Interviewer: The target is a STAS/SEC14 domain-containing protein from Cytophagales.

Target sequence: MTETIYSNELITQTGNPYFTIEAKEGENFIRATWTGFINVERAKKGILEEIAAIQKTGITNLLVDNRKQTGPFPKEIDQWVTEEITPKLEALGGAKFAQILSSNVFTEVSAKNMANNEDVNDQQAISMANFANEEDALKWLIG

Starting minibinder sequence: SEPRLAYAILERVDDYLARARAAGRGAELARDPERSYPSVVEAALPPGVSLERARQVMARYRKDVIELILQ

Predicted starting complex, target first:
């Protein structure tokens, strides 16, 4: 029996979650789930919730489920992530992010990464990798 | 593809609504989101996309548009 030690959600005006996050005792990872269209404001709020979960739990392995997300995160957040989020993650000792993408999106991202000679983004103290299913993501993330 | 067109329209909807809110029209649009929905989709037409095509594509994304109107 696995106890939830962290849980939060961000909701739309009609009460529908666009971001949920939880951690369970003994699992050694945080699960974040993104749903629907994610604009800049929603992306920033959810990413800050990921930081808060790391701070509260001390867990730095994040399983990020983007399979129900409509399209990518807005490119406008890239600079904000570099300037505001990356330093926070470094100050926390780093983190690993395993992203679960839909099969179509995973194939497209994998082709781009091969063309750019990228298959894992391990810049500074932050490791990121993309997967087409949860089993492969967890194997890489906590292994 | 339909998912790529839907995403492009949603991005334009979000931008249109931000401008409408800055112009003081946000509350009017949000008062009856279902009534506002057709005009919001029309305002978000990408170049070269017919209104009929946009309406067809966006039918399954109606909830997302409504939630952006209410944001």
């Amino acid at each position: 029996m696995t106890e939830t030690i962290y849980s939060n959600e961000l909701i739309t005006q009609t009460g529908n979650p666009y971001f949920t996050i939880e951690a369970k005792e003994g699992e050694n990872f945080i699960r974040a789930t993104w749903t629907g269209f994610i604009n800049v404001e929603r992306a920033k709020k959810g990413i800050l919730e990921e930081i808060a979960a790391i701070q509260k739990t001390g867990i730095t392995n994040l399983l990020v489920d983007n399979r129900k997300q409509t399209g990518p995160f807005p490119k406008e957040i890239d600079q904000w992530v570099t300037e505001e989020i990356t330093p926070k993650l470094e100050a926390l000792g780093g983190a690993k992010f395993a992203q679960i993408l839909s099969s179509n999106v995973f194939t497209e991202v994998s082709a781009k990464n091969m063309a750019n000679n990228e298959d894992v983004n391990d810049q500074q103290a932050i490791s990121m990798a993309n997967f087409a299913n949860e089993e492969d993501a967890l194997k890489w993330l906590i292994g | 593809s339909e998912p790529r067109l839907a995403y492009a329209i949603l991005e334009r909807v979000d931008d249109y609504l931000a401008r409408a809110r800055a112009a003081g029209r946000g509350a009017e649009l949000a008062r009856d989101p279902e009534r506002s929905y057709p005009s919001v989709v029309e305002a978000a037409l990408p170049p070269g996309v017919s209104l009929e095509r946009a309406r067809q594509v966006m039918a399954r994304y109606r909830k997302d548009v409504i939630e952006l109107i209410l944001q």

Designer: All the structures and binding effects we discuss are computed predictions, not measurements.

Interviewer: In the binder's fifth helix, E67 hydrogen-bonds to the target's loop residues T12, T14 and N16 and rests against T12. Does E67→Y improve predicted recognition of the target?

Designer: No, predicted recognition worsens greatly, and no reliable bound arrangement emerges. A bulky aromatic ring probably cannot replace a carboxylate among these polar side chains.

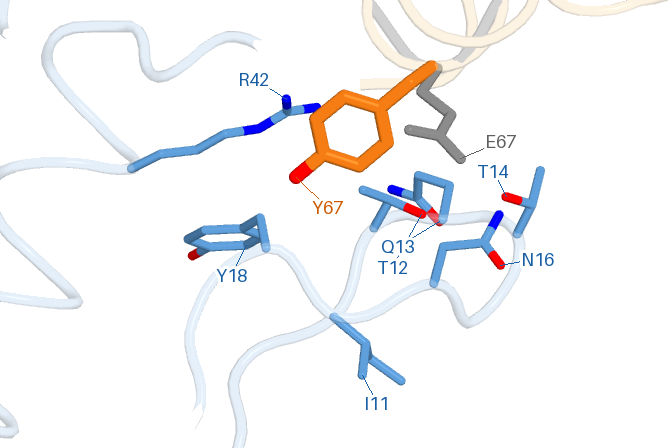
E67→Y laid onto the earlier pose near target T12, T14 and N16, with the old side chain gray, the new one orange and target residues blue. These views use one predicted model apiece and draw its polar contacts as dashes; only those that persist from model to model count as bonds in the text.

Interviewer: L10→Y/E67→N changes that glutamate along with a first-helix leucine lying against the target's F37. Does this mutant bind more or less avidly than the running best?

Designer: Far less avidly, by prediction, with no dependable placement on the target. Tyrosine may crowd F37, or asparagine may lack a needed charge, but the two effects can't be separated.

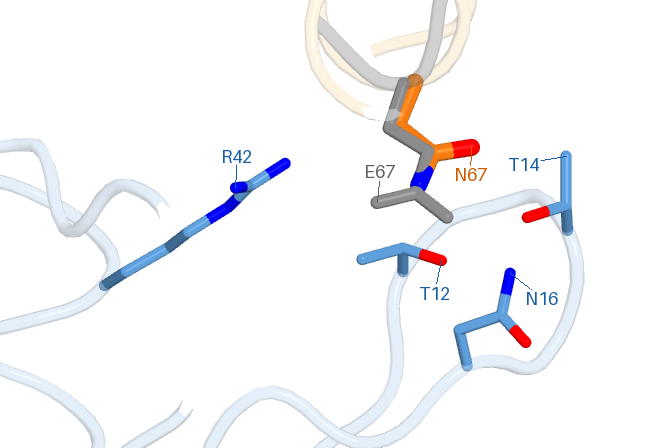
E67→N laid onto the earlier pose beside target T12, T14, N16 and R42.

Interviewer: The binder's loop residue Y61 touches target T70, and L68 in its fifth helix leans on target F37. Is Y61→F/L68→Q an upgrade?

Designer: No, it's a large predicted downgrade, and the docking becomes uncertain. I suspect the polar amide suits F37's ring less than leucine does, though losing the tyrosine hydroxyl could contribute.

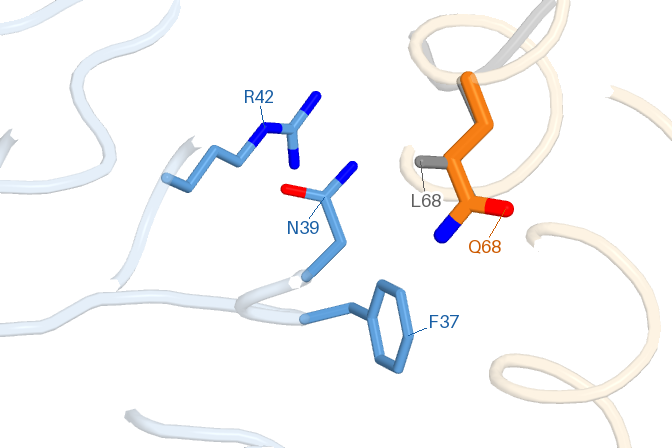
L68→Q with target F37, N39 and R42.

Interviewer: D14, in the binder's first helix, contacts target F37 and N39 and hydrogen-bonds to the latter. Is D14→E tolerated without loss of affinity?

Designer: No, much of the predicted affinity is lost, and no convincing complex forms. The charge is the same, so the extra methylene probably carries the carboxylate out of position for N39.

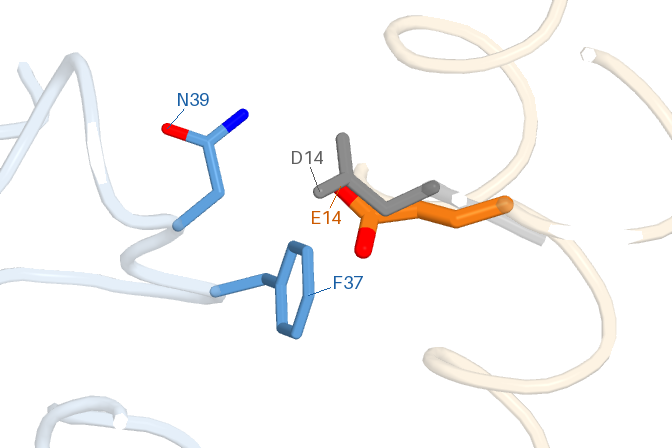
D14→E beside target F37 and N39.

Interviewer: Characterise the outcome of L10→M/L68→E, which replaces two binder leucines that touch target F37.

Designer: Severely impaired binding is predicted, without a trustworthy pose. Burying a negative charge against an aromatic face is likely costly, though the more flexible methionine may share responsibility. The starting design remains the running best.

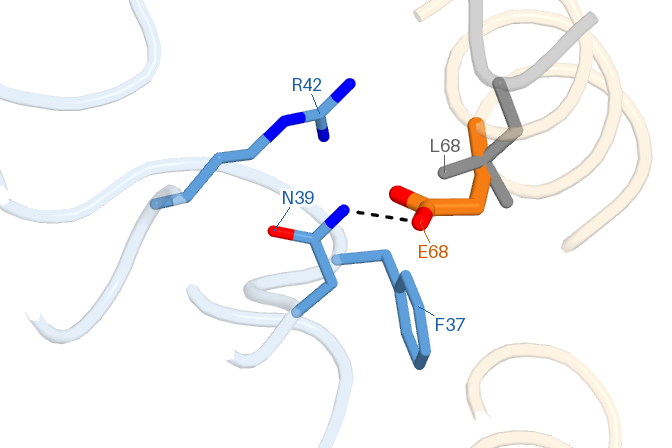
L68→E near target F37, N39 and R42.

Interviewer: Does E67→D, shortening the binder's acid that bonds to target T12, T14 and N16, improve recognition?

Designer: Yes, predicted recognition improves, and this becomes the running best. D67 gives up N16 but keeps the hydrogen bonds to both threonines, while adding packing against T14 and a bond to its backbone. The shorter, less flexible acid seems to fit this loop more snugly.

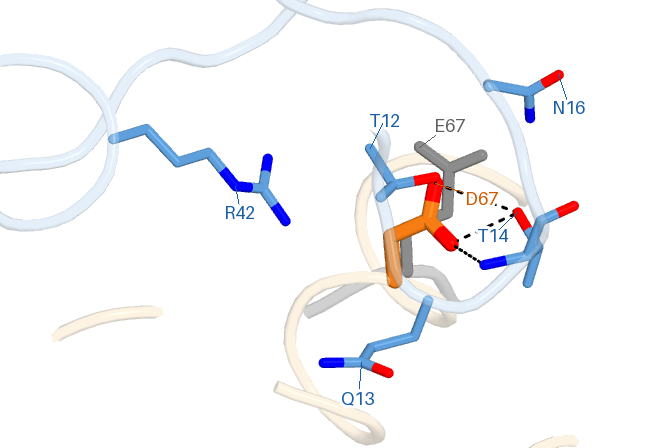
E67→D among target T12, Q13, T14, N16 and R42.

Interviewer: D14→A trims the binder aspartate that touches target F37 and bonds to N39. More avid or less than the running best?

Designer: Much less avid in the prediction, with the binding mode left unresolved. Alanine cannot make that side-chain hydrogen bond. Since glutamate also fares badly, the site appears to need both a polar group and the proper reach.

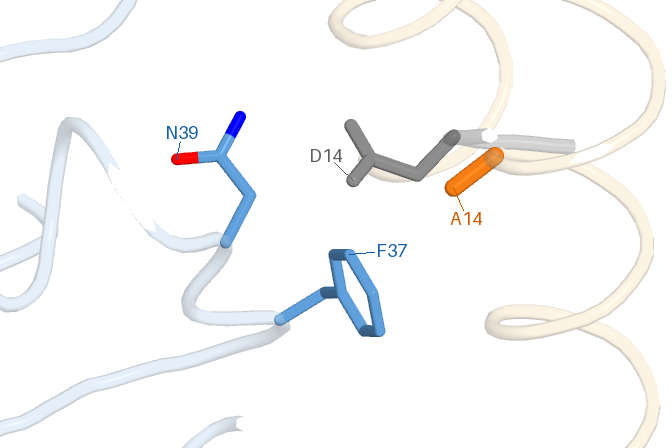
D14→A next to target F37 and N39.

Interviewer: E11, in the binder's first helix, lies against target F37. Is E11→R an upgrade?

Designer: Yes, it's a predicted upgrade, and it carries forward. R11 stays on F37 and forms a salt bridge with target E76, although the binder's D67 loses its bond to the T14 backbone. The gain may come from the new bridge or from removing a negative charge near E76.

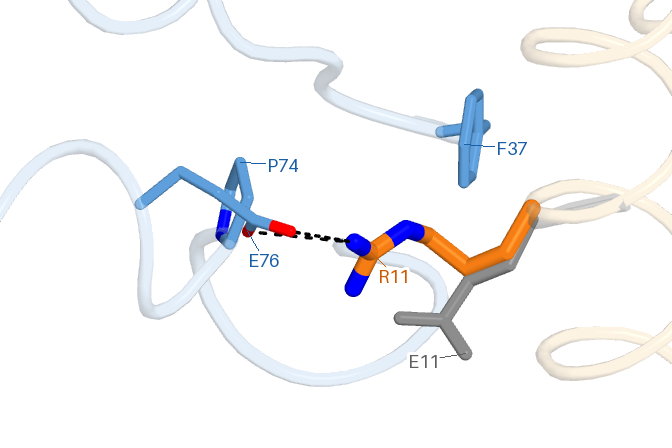
E11→R with target F37, P74 and E76.

Interviewer: The binder's D64, in the fifth helix, only grazes target G36 and F37, while its terminal Q71 hydrogen-bonds to target N39, E41 and R42. Is D64→E/Q71→M tolerated?

Designer: Yes, and predicted affinity even improves, so both substitutions join the running best. E64 reaches the target's G36 and hydrogen-bonds to T70 and the F37 backbone. M71 trades glutamine's hydrogen bonds for packing against the same residues, and D67 regains its backbone bond to T14. Longer reach or nonpolar packing could each help, and this mutant can't apportion the credit.

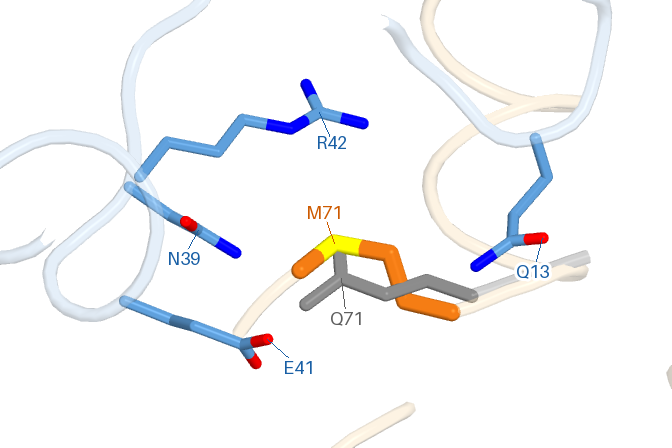
Q71→M beside target Q13, N39, E41 and R42.

Interviewer: In the running best, the binder's Y61 only brushes target T70. Characterise the outcome of Y61→H.

Designer: Essentially unchanged binding is predicted, so tyrosine stays. Histidine is just as marginal at T70, and the binder's E64 loses its packing on G36 without evident cost. This loop position probably contributes little.

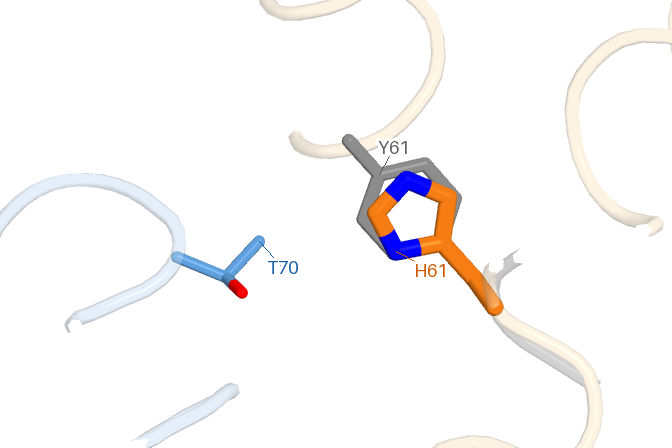
Y61→H near target T70.

Interviewer: The binder's R11 now touches target F37 and P74 and pairs with E76. Does R11→V improve recognition?

Designer: No, predicted recognition is about the same, and arginine stays. Valine keeps only the F37 contact, so the salt bridge looks dispensable. That suggests the earlier gain owes more to removing glutamate, though valine might compensate with its own hydrophobic contact.

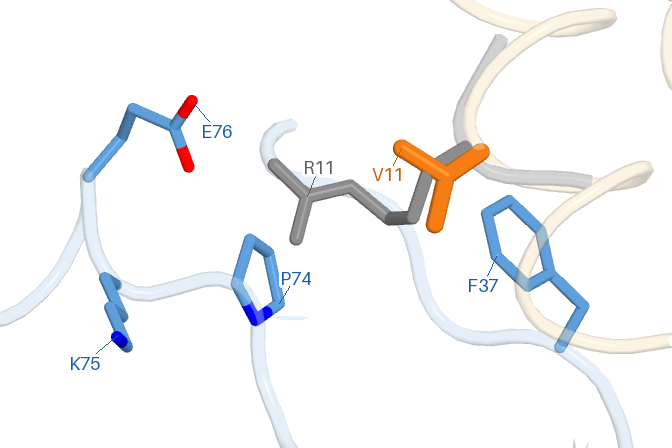
R11→V with target F37, P74, K75 and E76.

Interviewer: L45 sits in a binder loop and has no consistent contact with the target. Is the L45→A mutant more or less avid than the running best?

Designer: About equally avid, as modelled, and it isn't kept. Alanine doesn't engage the target either, and the binder's fold apparently tolerates the smaller side chain.

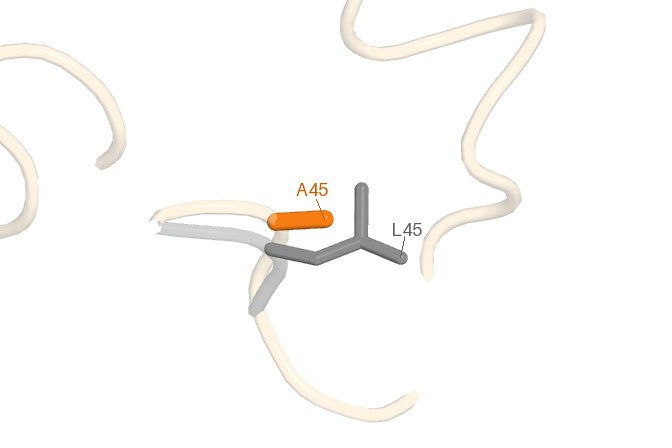
L45→A, with no target residue close enough to draw.

Interviewer: A22, in the binder's first helix, also lacks a lasting target contact. Is A22→R an upgrade?

Designer: No, it's a sideways move in the prediction, and alanine stays. Arginine finds no regular partner on the target, so positive charge this far from the interface seems to offer nothing.

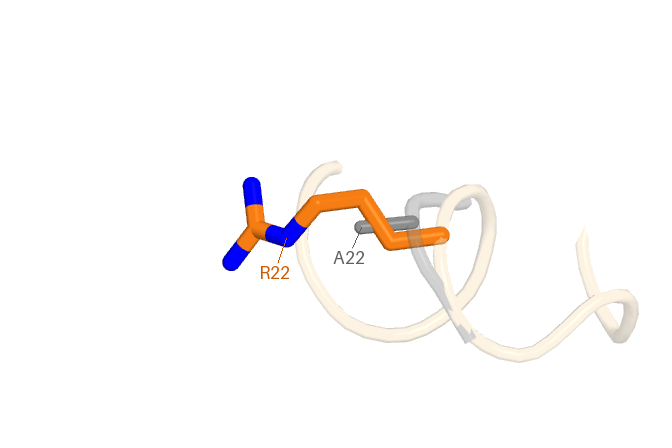
A22→R, with no target residue within drawing range.

Interviewer: Is L68→A, shrinking the binder leucine that leans on target F37, tolerated without loss of affinity?

Designer: No, predicted affinity falls sharply. Alanine no longer holds any steady contact with the target. This substitution stands alone, so it points to leucine's nonpolar bulk against F37 as important, which also fits the paired mutants carrying glutamine or glutamate here.

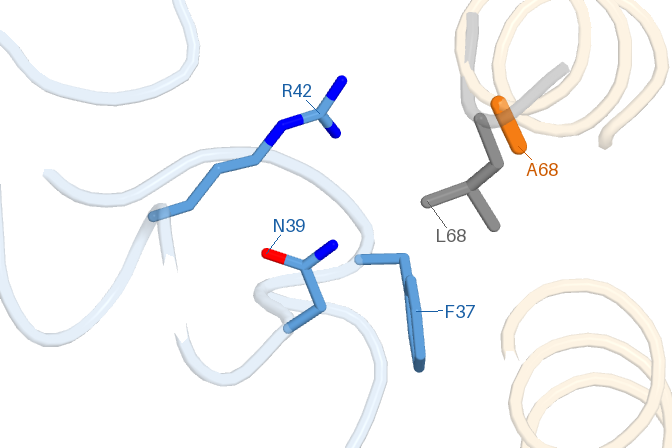
L68→A facing target F37, N39 and R42.

Interviewer: Y7, in the binder's first helix, lies across target F37, T70, G71 and P72 and hydrogen-bonds to the P72 backbone. Characterise the outcome of Y7→W.

Designer: Predicted binding is roughly unchanged, and tyrosine is retained. Tryptophan covers the same residues without the hydrogen bond. Aromatic coverage may matter more than the hydroxyl, or the larger ring may offset its loss.

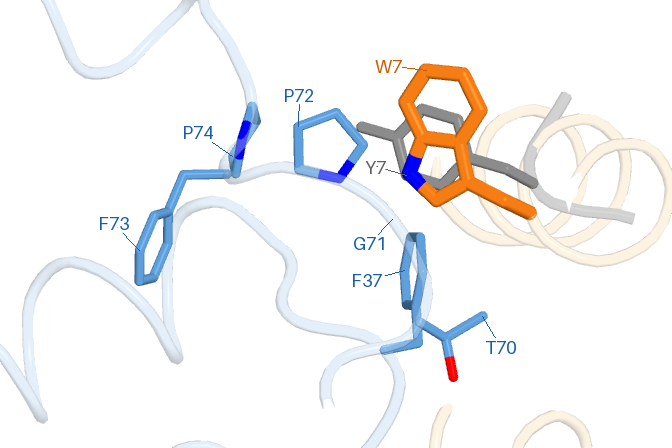
Y7→W against target F37, T70, G71, P72, F73 and P74.

Interviewer: L70, at the end of the binder's fifth helix, rests on target Q13. Does L70→D improve recognition?

Designer: No, predicted recognition worsens, so leucine stays. D70 touches both Q13 and T14, but the binder's D67 shifts, gaining hydrogen bonds to target N16 and R42 while losing its packing and backbone bond at T14. A second acid may unsettle D67, or aspartate may simply cover Q13 less well than leucine.

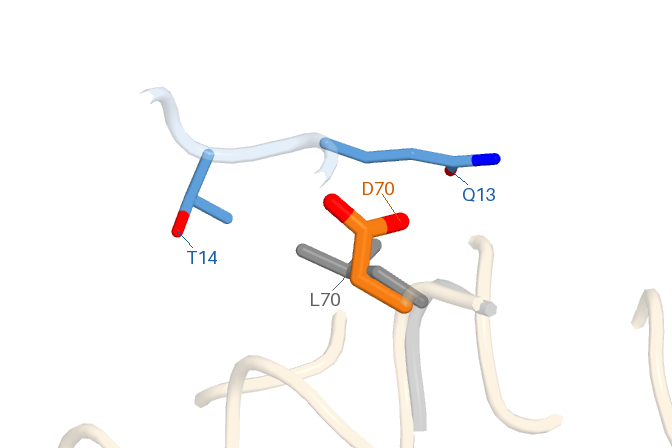
L70→D beside target Q13 and T14.

Interviewer: The binder's E64 touches target G36 and bonds to T70 and the F37 backbone. Is the E64→G mutant more or less avid than the running best?

Designer: About equally avid, by prediction, so glutamate stays. Glycine gives up all those contacts, which suggests they add little, perhaps because they barely repay the cost of stripping water from a carboxylate. It hints that M71 matters more in the earlier pair, though that substitution never appears alone.

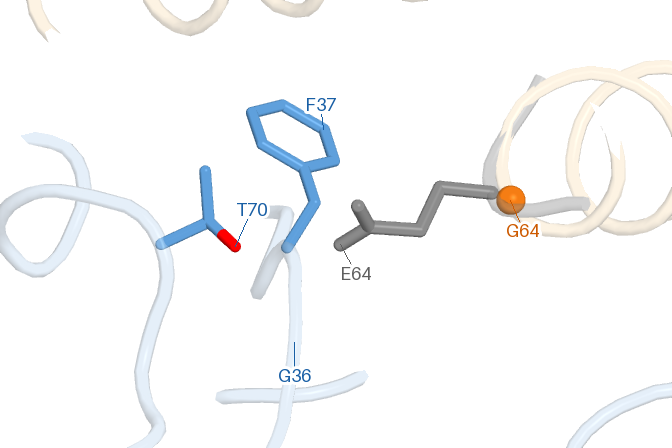
E64→G near target G36, F37 and T70.

Interviewer: Which design is best overall?

Designer: The one carrying E11→R/D64→E/E67→D/Q71→M. It is predicted to bind far better than the start, with a confidently modelled interface.

Its sequence is: SEPRLAYAILRRVDDYLARARAAGRGAELARDPERSYPSVVEAALPPGVSLERARQVMARYRKEVIDLILM

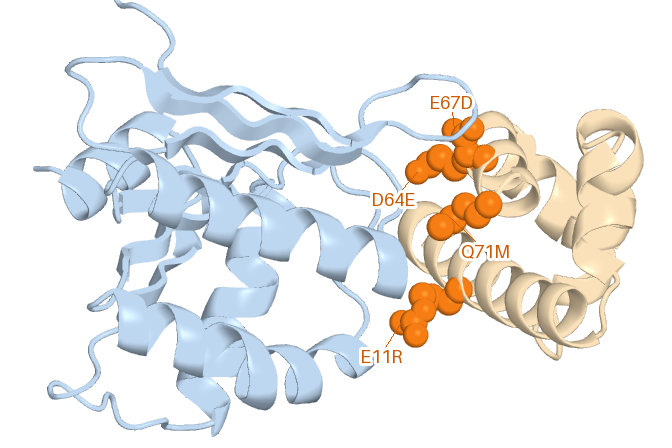
The final complex, with the target pale blue, the binder pale orange and the side chains that differ from the start as orange spheres.

Interviewer: What does this target want from a binder?

Designer: The predictions favor a nonpolar surface around the target's F37, flanked by short, well-placed acids. On the binder, that means leucine at 68 and a large aromatic at 7, either tyrosine or tryptophan. L10 also covers F37, but it changes only in paired mutants, so its own importance is uncertain. Aspartate is favored at 14, facing the target's N39, and at 67, facing T12 and T14. Length matters, since glutamate does worse at both.

At the edges, they favor leucine at binder position 70 against target Q13, and tentatively methionine at 71 against N39, E41 and R42. Position 11, near target E76, does about as well with valine as with arginine. The binder's R4 pairs with target E108, but its contribution is untested. Positions 22, 45, 61 and 64 look permissive for the substitutions tried.

They argue against shrinking binder L68 or, probably, making it polar, against lengthening or trimming D14, against a bulky ring at 67, and against an acid at 11 or 70.